# Designing a minibinder for a Zn-ribbon OB-fold protein

The target is a Zn-ribbon domain-containing OB-fold protein from Natrialbaceae.

Target sequence: MSDDSPTTAHDDFLEALAEGEGYFLECPSGHASLPPRYACPECGATDLVERPLPESGTITASTVIRVPAPAFADEAPYVLAIAEFEPVRLTGKLLGIDPDEEDVEPGTPVSVTTDRVGEEHVIAFELR

Starting binder: SPKEFYEFFQSSESKERMKQNLDVVLKLGKELGVEFKPNLSKEEIVEIFIFAMYLYLLKKKKKQ

In silico complex, binder last:
């Protein structure tokens, strides 16, 4: 066990993503939210329900990370992206792209998954 | 811990404070190796920075 913390709502969410069962939370007034929290960030309601994430999302922004420090040399360069999975937005690693050879344009369709950094999951995207 | 950092900075309040201090966010992001594109919104810059810092902290903690 690399982390002594109890399993969190964020851990549960990432596990669901890895299994293709991603979700967002919706309050009784219809506000959608992520990351999973016990209360709606807009209105404070606590009776939230899970709704399935769409299977496809679209990139709205991207950037390249080029690691200047030796600690990141084995993963650089890589791409981070923001993608809309209506009605929520996610930020994650964009997999399967060489930032020196490919541009990523807004509107590009993606699927959501996870990647591993050590023993931890992080949000990731794959091109569709 | 990296999880505590990531979760703390997901709040609207934390993100608004970072948008009000964008020059610091840009400086630190560049130190992490982020190539911020010129047409990113303030919100997009903050989102990217938080995730990039989270990845940095995970790698630092999990040094092989």
């Amino acid at each position: 066990m690399s982390d002594d913390s109890p399993t969190t709502a964020h851990d549960d969410f990432l596990e669901a993503l890895a299994e293709g069962e991603g979700y967002f939370l919706e309050c009784p007034s219809g506000h959608a939210s992520l990351p999973p929290r016990y209360a709606c960030p807009e209105c404070g309601a606590t009776d939230l329900v899970e709704r399935p994430l769409p299977e496809s999302g679209t990139i709205t922004a991207s950037t390249v990370i080029r690691v200047p420090a030796p600690a990141f040399a084995d993963e650089a360069p890589y791409v981070l992206a923001i993608a809309e999975f209506e009605p929520v937005r996610l930020t994650g690693k964009l997999l399967g792209i060489d930032p020196d050879e490919e541009d990523v344009e807004p509107g590009t369709p993606v699927s959501v998954t996870t990647d591993r950094v050590g023993e931890e999951h992080v949000i990731a995207f794959e091109l569709r | 811990s990296p999880k505590e950092f990531y979760e703390f900075f997901q709040s609207s309040e934390s993100k608004e404070r970072m948008k009000q201090n964008l020059d610091v966010v840009l400086k630190l992001g560049k130190e992490l190796g982020v190539e911020f594109k010129p047409n990113l919104s303030k919100e997009e810059i903050v989102e990217i920075f938080i995730f990039a810092m989270y990845l940095y902290l995970l790698k630092k903690k999990k040094k092989q």

All structures and binding effects here are computed rather than measured, and may be mistaken.

## E35->N/I48->R/F51->R

Assume E35->N/I48->R/F51->R is introduced into the starting binder. Is binding predicted to drop? Yes, sharply, so the start remains the running best.

Originally, binder E35 forms a salt bridge with target R66, binder I48 rests on target T63, and binder F51 covers target L80, T91, G92, V122 and I123. The variant cannot be placed reliably. Two arginines probably suit this largely nonpolar surface poorly, though no change is tested alone.

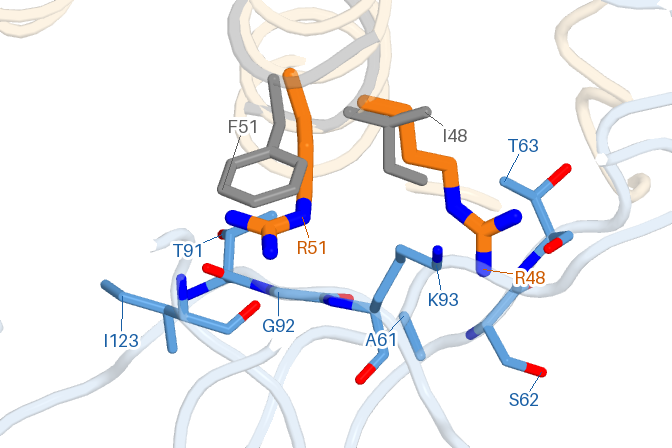
F51->R and I48->R overlaid on the starting pose, with old side chains gray, new ones orange, and target residues including T63, T91 and I123 blue. Dashes in these pictures mark polar contacts in a single prediction; a bond that most other predictions lack is treated as absent in the text.

## E7->G/Y56->L

Is binding increased, decreased or unchanged by E7->G/Y56->L? Essentially unchanged, by prediction, and neither change is kept.

Binder E7 only grazes target T8, H10 and R37, while glycine makes a backbone hydrogen bond to that arginine. Leucine at binder position 56 meets target F72 as tyrosine does, suggesting the ring is dispensable.

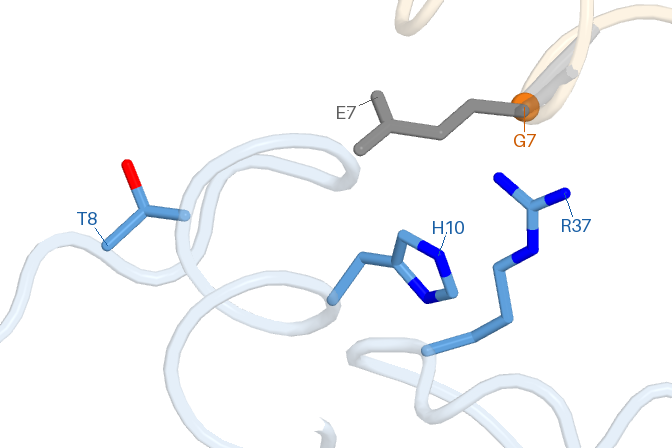
E7->G beside target T8, H10 and R37.

## Y6->S/F51->M

True or false: Y6->S/F51->M strengthens binding. False; predicted binding stays level and the running best stands.

Serine gives up most of binder Y6's contact with target H10. Methionine retains only target L80 and T91 from phenylalanine's broad footprint. Apparently neither aromatic side chain is essential.

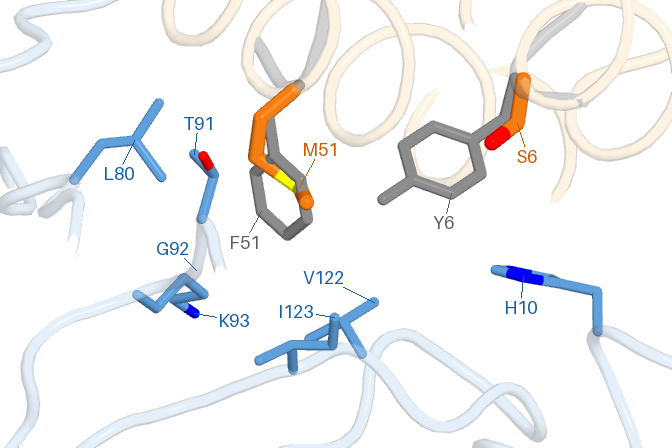
F51->M and Y6->S with target H10, L80, T91 and V122.

## E35->R/E43->K/L55->I

If built, would E35->R/E43->K/L55->I beat the running best? Probably not; they are predicted to tie, and the variant is set aside.

Salt bridges to target R66 and R89 give way to like-charge pairings, perhaps tolerable because water screens them. Binder residue 35 keeps its backbone hydrogen bonds to target T63 and V64. Isoleucine preserves leucine's contacts with target Y78 and V122 and adds V117.

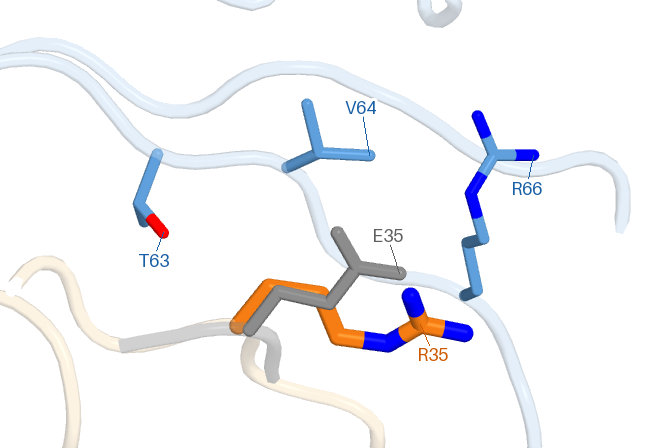
E35->R alongside target T63, V64 and R66.

## E35->I/K37->V

Should E35->I/K37->V go into affinity maturation? It is optional; predicted binding seems unaffected, and it is left out.

The binder loop loses its salt bridge to target R66 and hydrogen bond to target S62. Isoleucine lies against target V64 and R66 with its backbone bonds intact, suggesting that the main chain holds this loop in place.

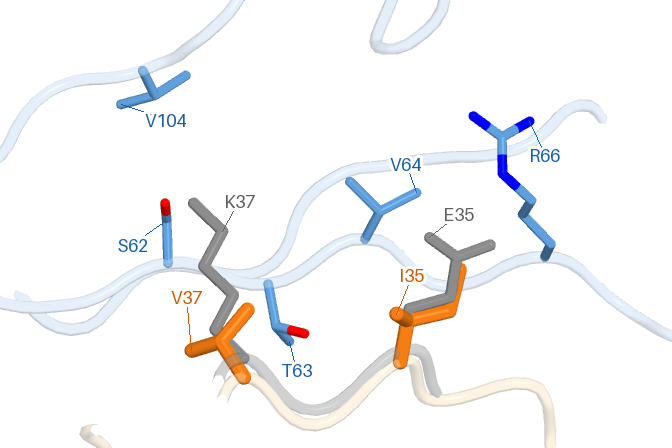
E35->I and K37->V near target S62, V64 and R66.

## K3->L/F36->L/E43->K

Is K3->L/F36->L/E43->K affinity-enhancing, affinity-reducing or neutral? Neutral in the prediction, so the running best stays.

Binder position 3 trades salt bridges with target D11 and E120 for packing against target H10. Binder position 36 skims target T63 either way, and binder K43 again faces target R89. These salt bridges appear expendable, unless new packing offsets their loss.

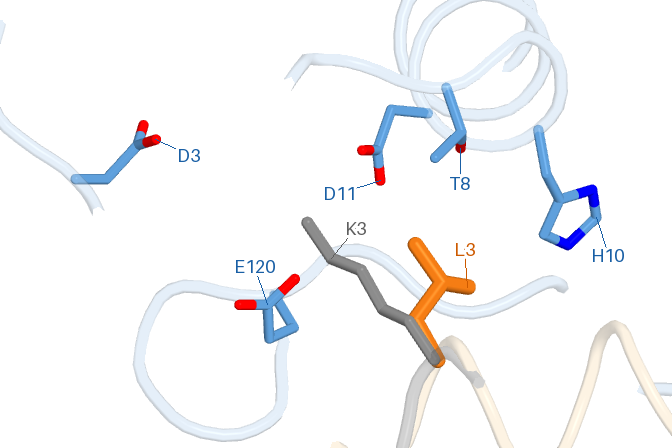
K3->L among target H10, D11 and E120.

## E44->Q/F51->A/K60->L

Suppose E44->Q/F51->A/K60->L is introduced. Is binding predicted to fall? No, it is predicted to rise, and this variant becomes the running best.

Glutamine keeps glutamate's contacts with target A61 and I82 without the charge. Alanine shrinks phenylalanine's footprint to target L80 alone. Leucine reaches target F72, whereas lysine has no steady partner. New hydrophobic packing and less charge beside nonpolar residues may help, but the credit cannot be divided among the three changes.

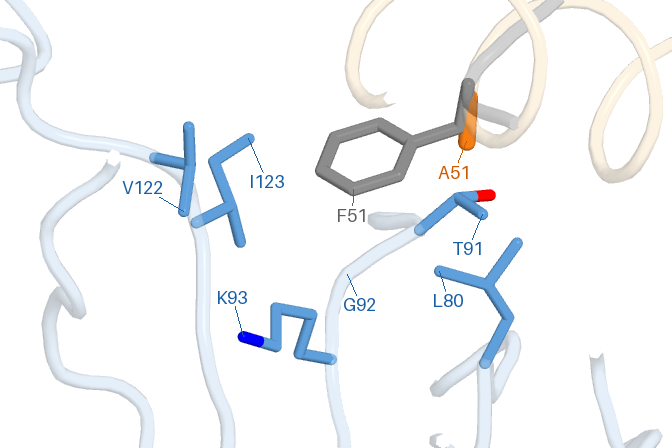
F51->A facing target L80, T91, V122 and I123.

## K59->L/K62->A

Does K59->L/K62->A leave binding increased, decreased or unchanged? Predicted binding is about unchanged, and the pair is not kept.

Leucine retains binder K59's contacts with target F72 and E75 and adds V117, while alanine largely withdraws from target G118. Gain and loss may cancel, or both may be minor.

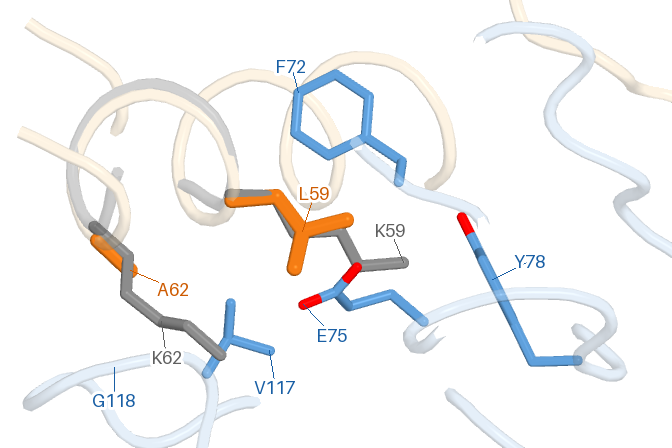
K59->L and K62->A near target F72, E75, V117 and G118.

## E47->F/I48->R

True or false: E47->F/I48->R tightens binding. False; predicted binding is far weaker, and the variant is dropped.

In the running best, binder E47 pairs with target R89 and binder I48 sits against target T63 and I82. No dependable bound arrangement emerges for the variant. Arginine at 48 has now accompanied two large losses, suggesting a long, charged chain fits badly, although losing the salt bridge may contribute.

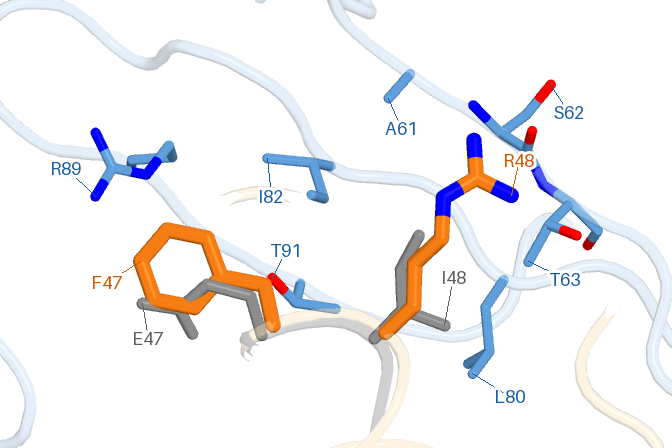
E47->F and I48->R overlaid on the earlier pose, near target T63, I82 and R89.

## Q10->W/I48->Q

Would Q10->W/I48->Q outbind the running best? Probably not; it is predicted to fall far short and is discarded.

Beforehand, binder Q10 touches target P35, and binder I48 touches target T63 and I82. The variant's placement is uncertain. Even an uncharged polar group may be unwelcome at 48, but the bulky tryptophan could also be responsible.

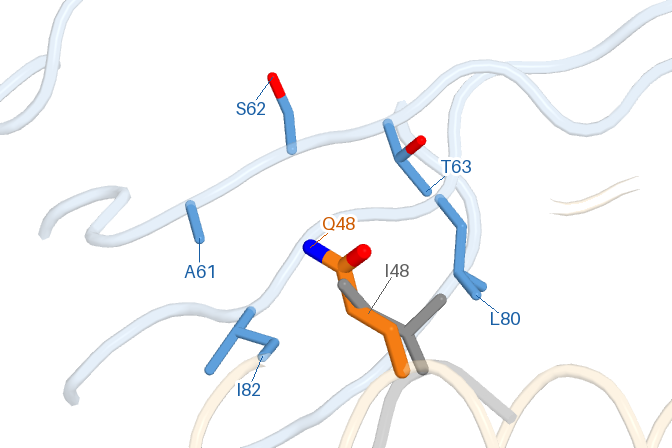
I48->Q with target T63, L80 and I82.

## E7->L/Y54->N

Does E7->L/Y54->N belong in affinity maturation? Yes; it is predicted to boost binding and becomes the running best.

Binder E7 offers just a backbone hydrogen bond to target R37. Leucine keeps it and nestles against target P6, T7, H10 and P35. Binder position 54 has little contact before or after. Elsewhere, binder K37 gains a salt bridge to target E102, and binder A51 reaches target T91. Leucine's nonpolar packing is a plausible cause, though it is not tested alone.

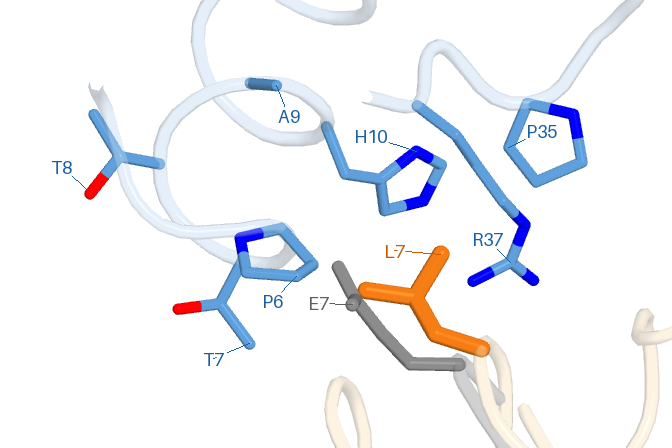
E7->L among target P6, T7, H10, P35 and R37.

## S12->K/N54->Y/L55->T

Does S12->K/N54->Y/L55->T enhance affinity, reduce it or act neutrally? It is predicted to be neutral and is not adopted.

Lysine adds a salt bridge to target E42, and the restored tyrosine leans on target V122. Threonine keeps leucine's contact with target Y78 but loses K93 and V122, possibly offsetting those gains. The tie hints that binder N54 is not essential.

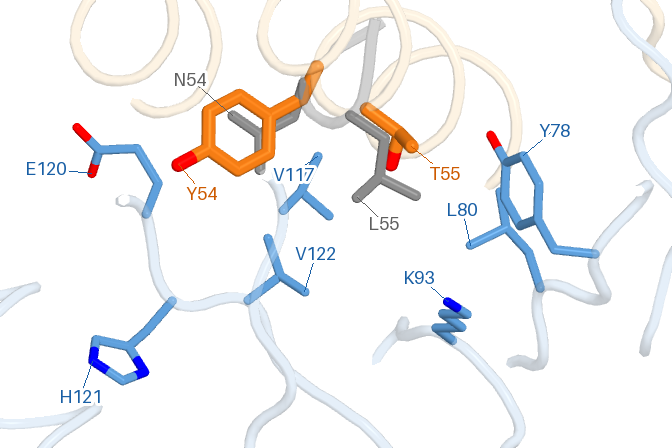
L55->T and N54->Y beside target Y78, K93 and V122.

## A51->M/K59->R

Assume A51->M/K59->R is made. Is binding predicted to weaken? No, it is expected to stay level, and the running best holds.

Methionine adds target G92 to alanine's contacts with L80 and T91. Arginine reaches target F72 but lacks lysine's salt bridge to target E75. Extra bulk at binder position 51 brings no evident benefit in this pairing.

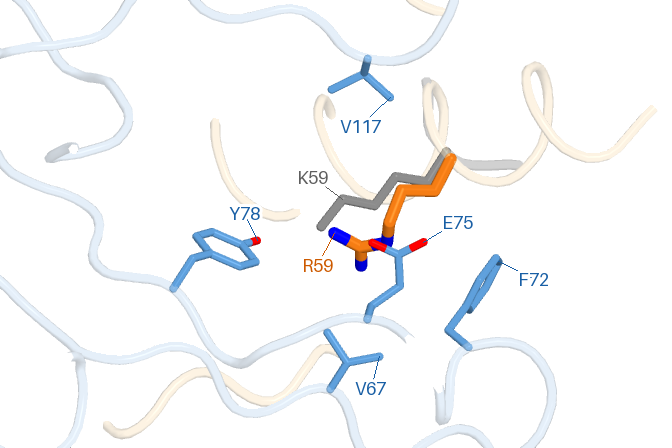
K59->R near target F72, E75 and Y78.

## I48->D/L55->I

Is binding increased, decreased or unchanged with I48->D/L55->I? Greatly decreased, by prediction, so neither change is kept.

The variant has no trustworthy pose from which to read contacts. Because L55->I is tolerated in an earlier variant, suspicion falls on aspartate. Putting it where isoleucine meets target T63 and I82 would probably strip water from a charge without supplying a partner.

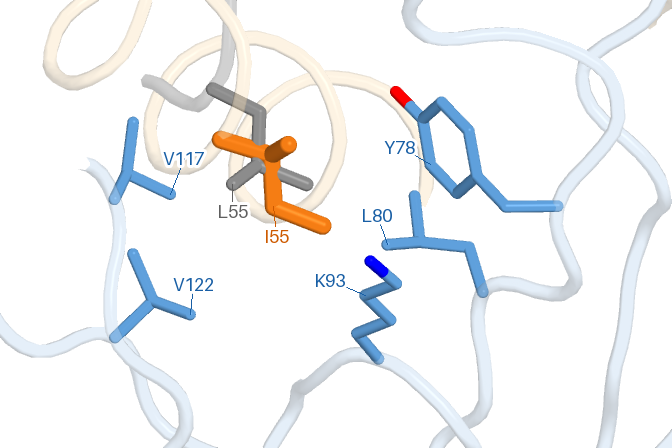
L55->I with target Y78, K93 and V122.

## E35->W/K63->N

True or false: E35->W/K63->N improves binding. False; computed binding is much the same, and the variant is passed over.

Tryptophan keeps the backbone bonds and still lies against target R66, without the salt bridge. Asparagine loses binder K63's salt bridge to target D74 and most of its contact with target F72. Neither charge pair seems necessary.

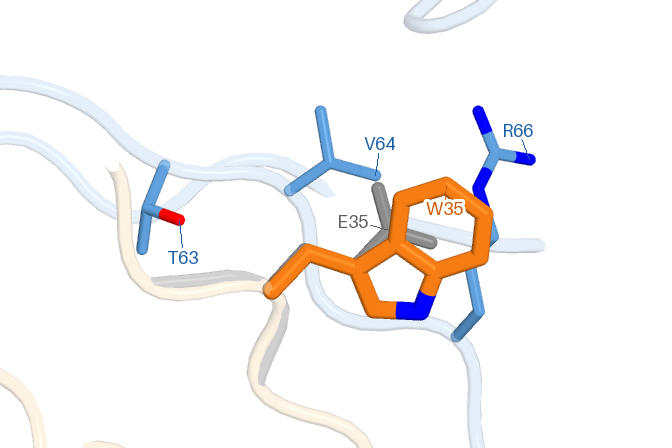
E35->W beside target T63, V64 and R66.

## E35->D/K63->S

Would E35->D/K63->S bind better than the running best? Probably not; the prediction has them even, so nothing is carried forward.

The shorter aspartate loses glutamate's contacts with target R66, and serine lets go of target D74 and nearly of F72. The backbone bonds to target T63 and V64 persist, which may explain why binder position 35 accepts such different side chains.

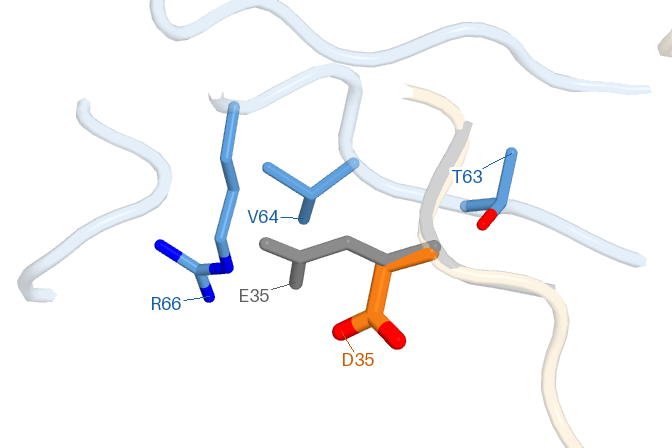
E35->D beside target T63, V64 and R66.

## Q44->I/A52->D

Should Q44->I/A52->D enter affinity maturation? No; it is predicted to undermine binding severely.

Isoleucine keeps glutamine's contact with target I82 and adds A61. Binder A52 only brushes target Y78 and L80, whereas aspartate presses on target I65 and hydrogen-bonds to Y78. Meanwhile binder I48 loses target I82, and binder K37 loses target E102. A charge in these nonpolar surroundings may cost more than its hydrogen bond repays, though the isoleucine cannot be cleared.

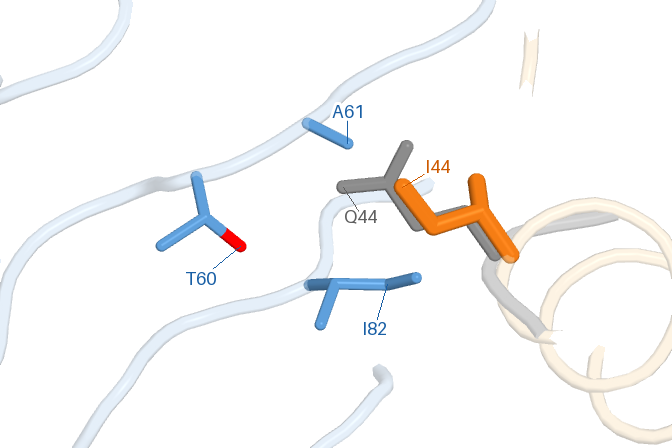
Q44->I near target T60, A61 and I82.

## E7->L/E44->Q/F51->A/Y54->N/K60->L

The best design overall carries these five changes and is predicted to bind far better than the start, with a confidently modelled interface.

Final binder: SPKEFYLFFQSSESKERMKQNLDVVLKLGKELGVEFKPNLSKEQIVEIFIAAMNLYLLKLKKKQ

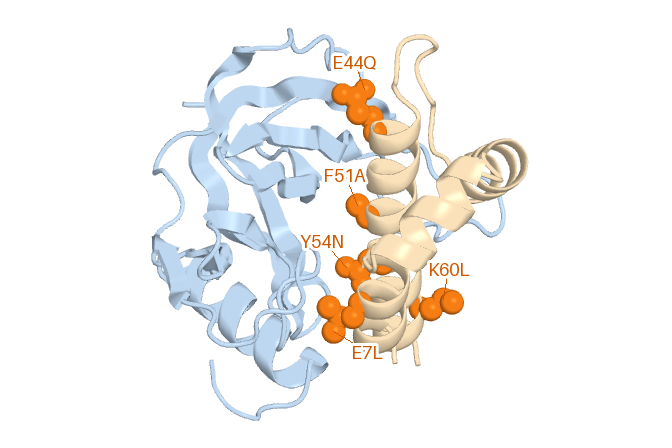
The final complex, with the target pale blue, the binder pale orange and the changed side chains as orange spheres.

## What this target wants

The predictions favor keeping binder I48 against target T63 and I82. Every variant with arginine, glutamine or aspartate there fares far worse, although each carries other changes. They also favor designs with leucine at binder position 7, against target P6, T7, H10 and P35, and at 60, against target F72. Binder position 44 does well with neutral glutamine, and 51 needs no more than alanine, though methionine and phenylalanine also fit.

The binder loop at 33 to 35 pairs through its backbone with target T63, V64 and R66, leaving wide freedom for the side chain at 35. Most salt bridges tested appear negotiable. The predictions argue against polar replacements for binder I48 and, more tentatively, against charges at binder positions 51 and 52.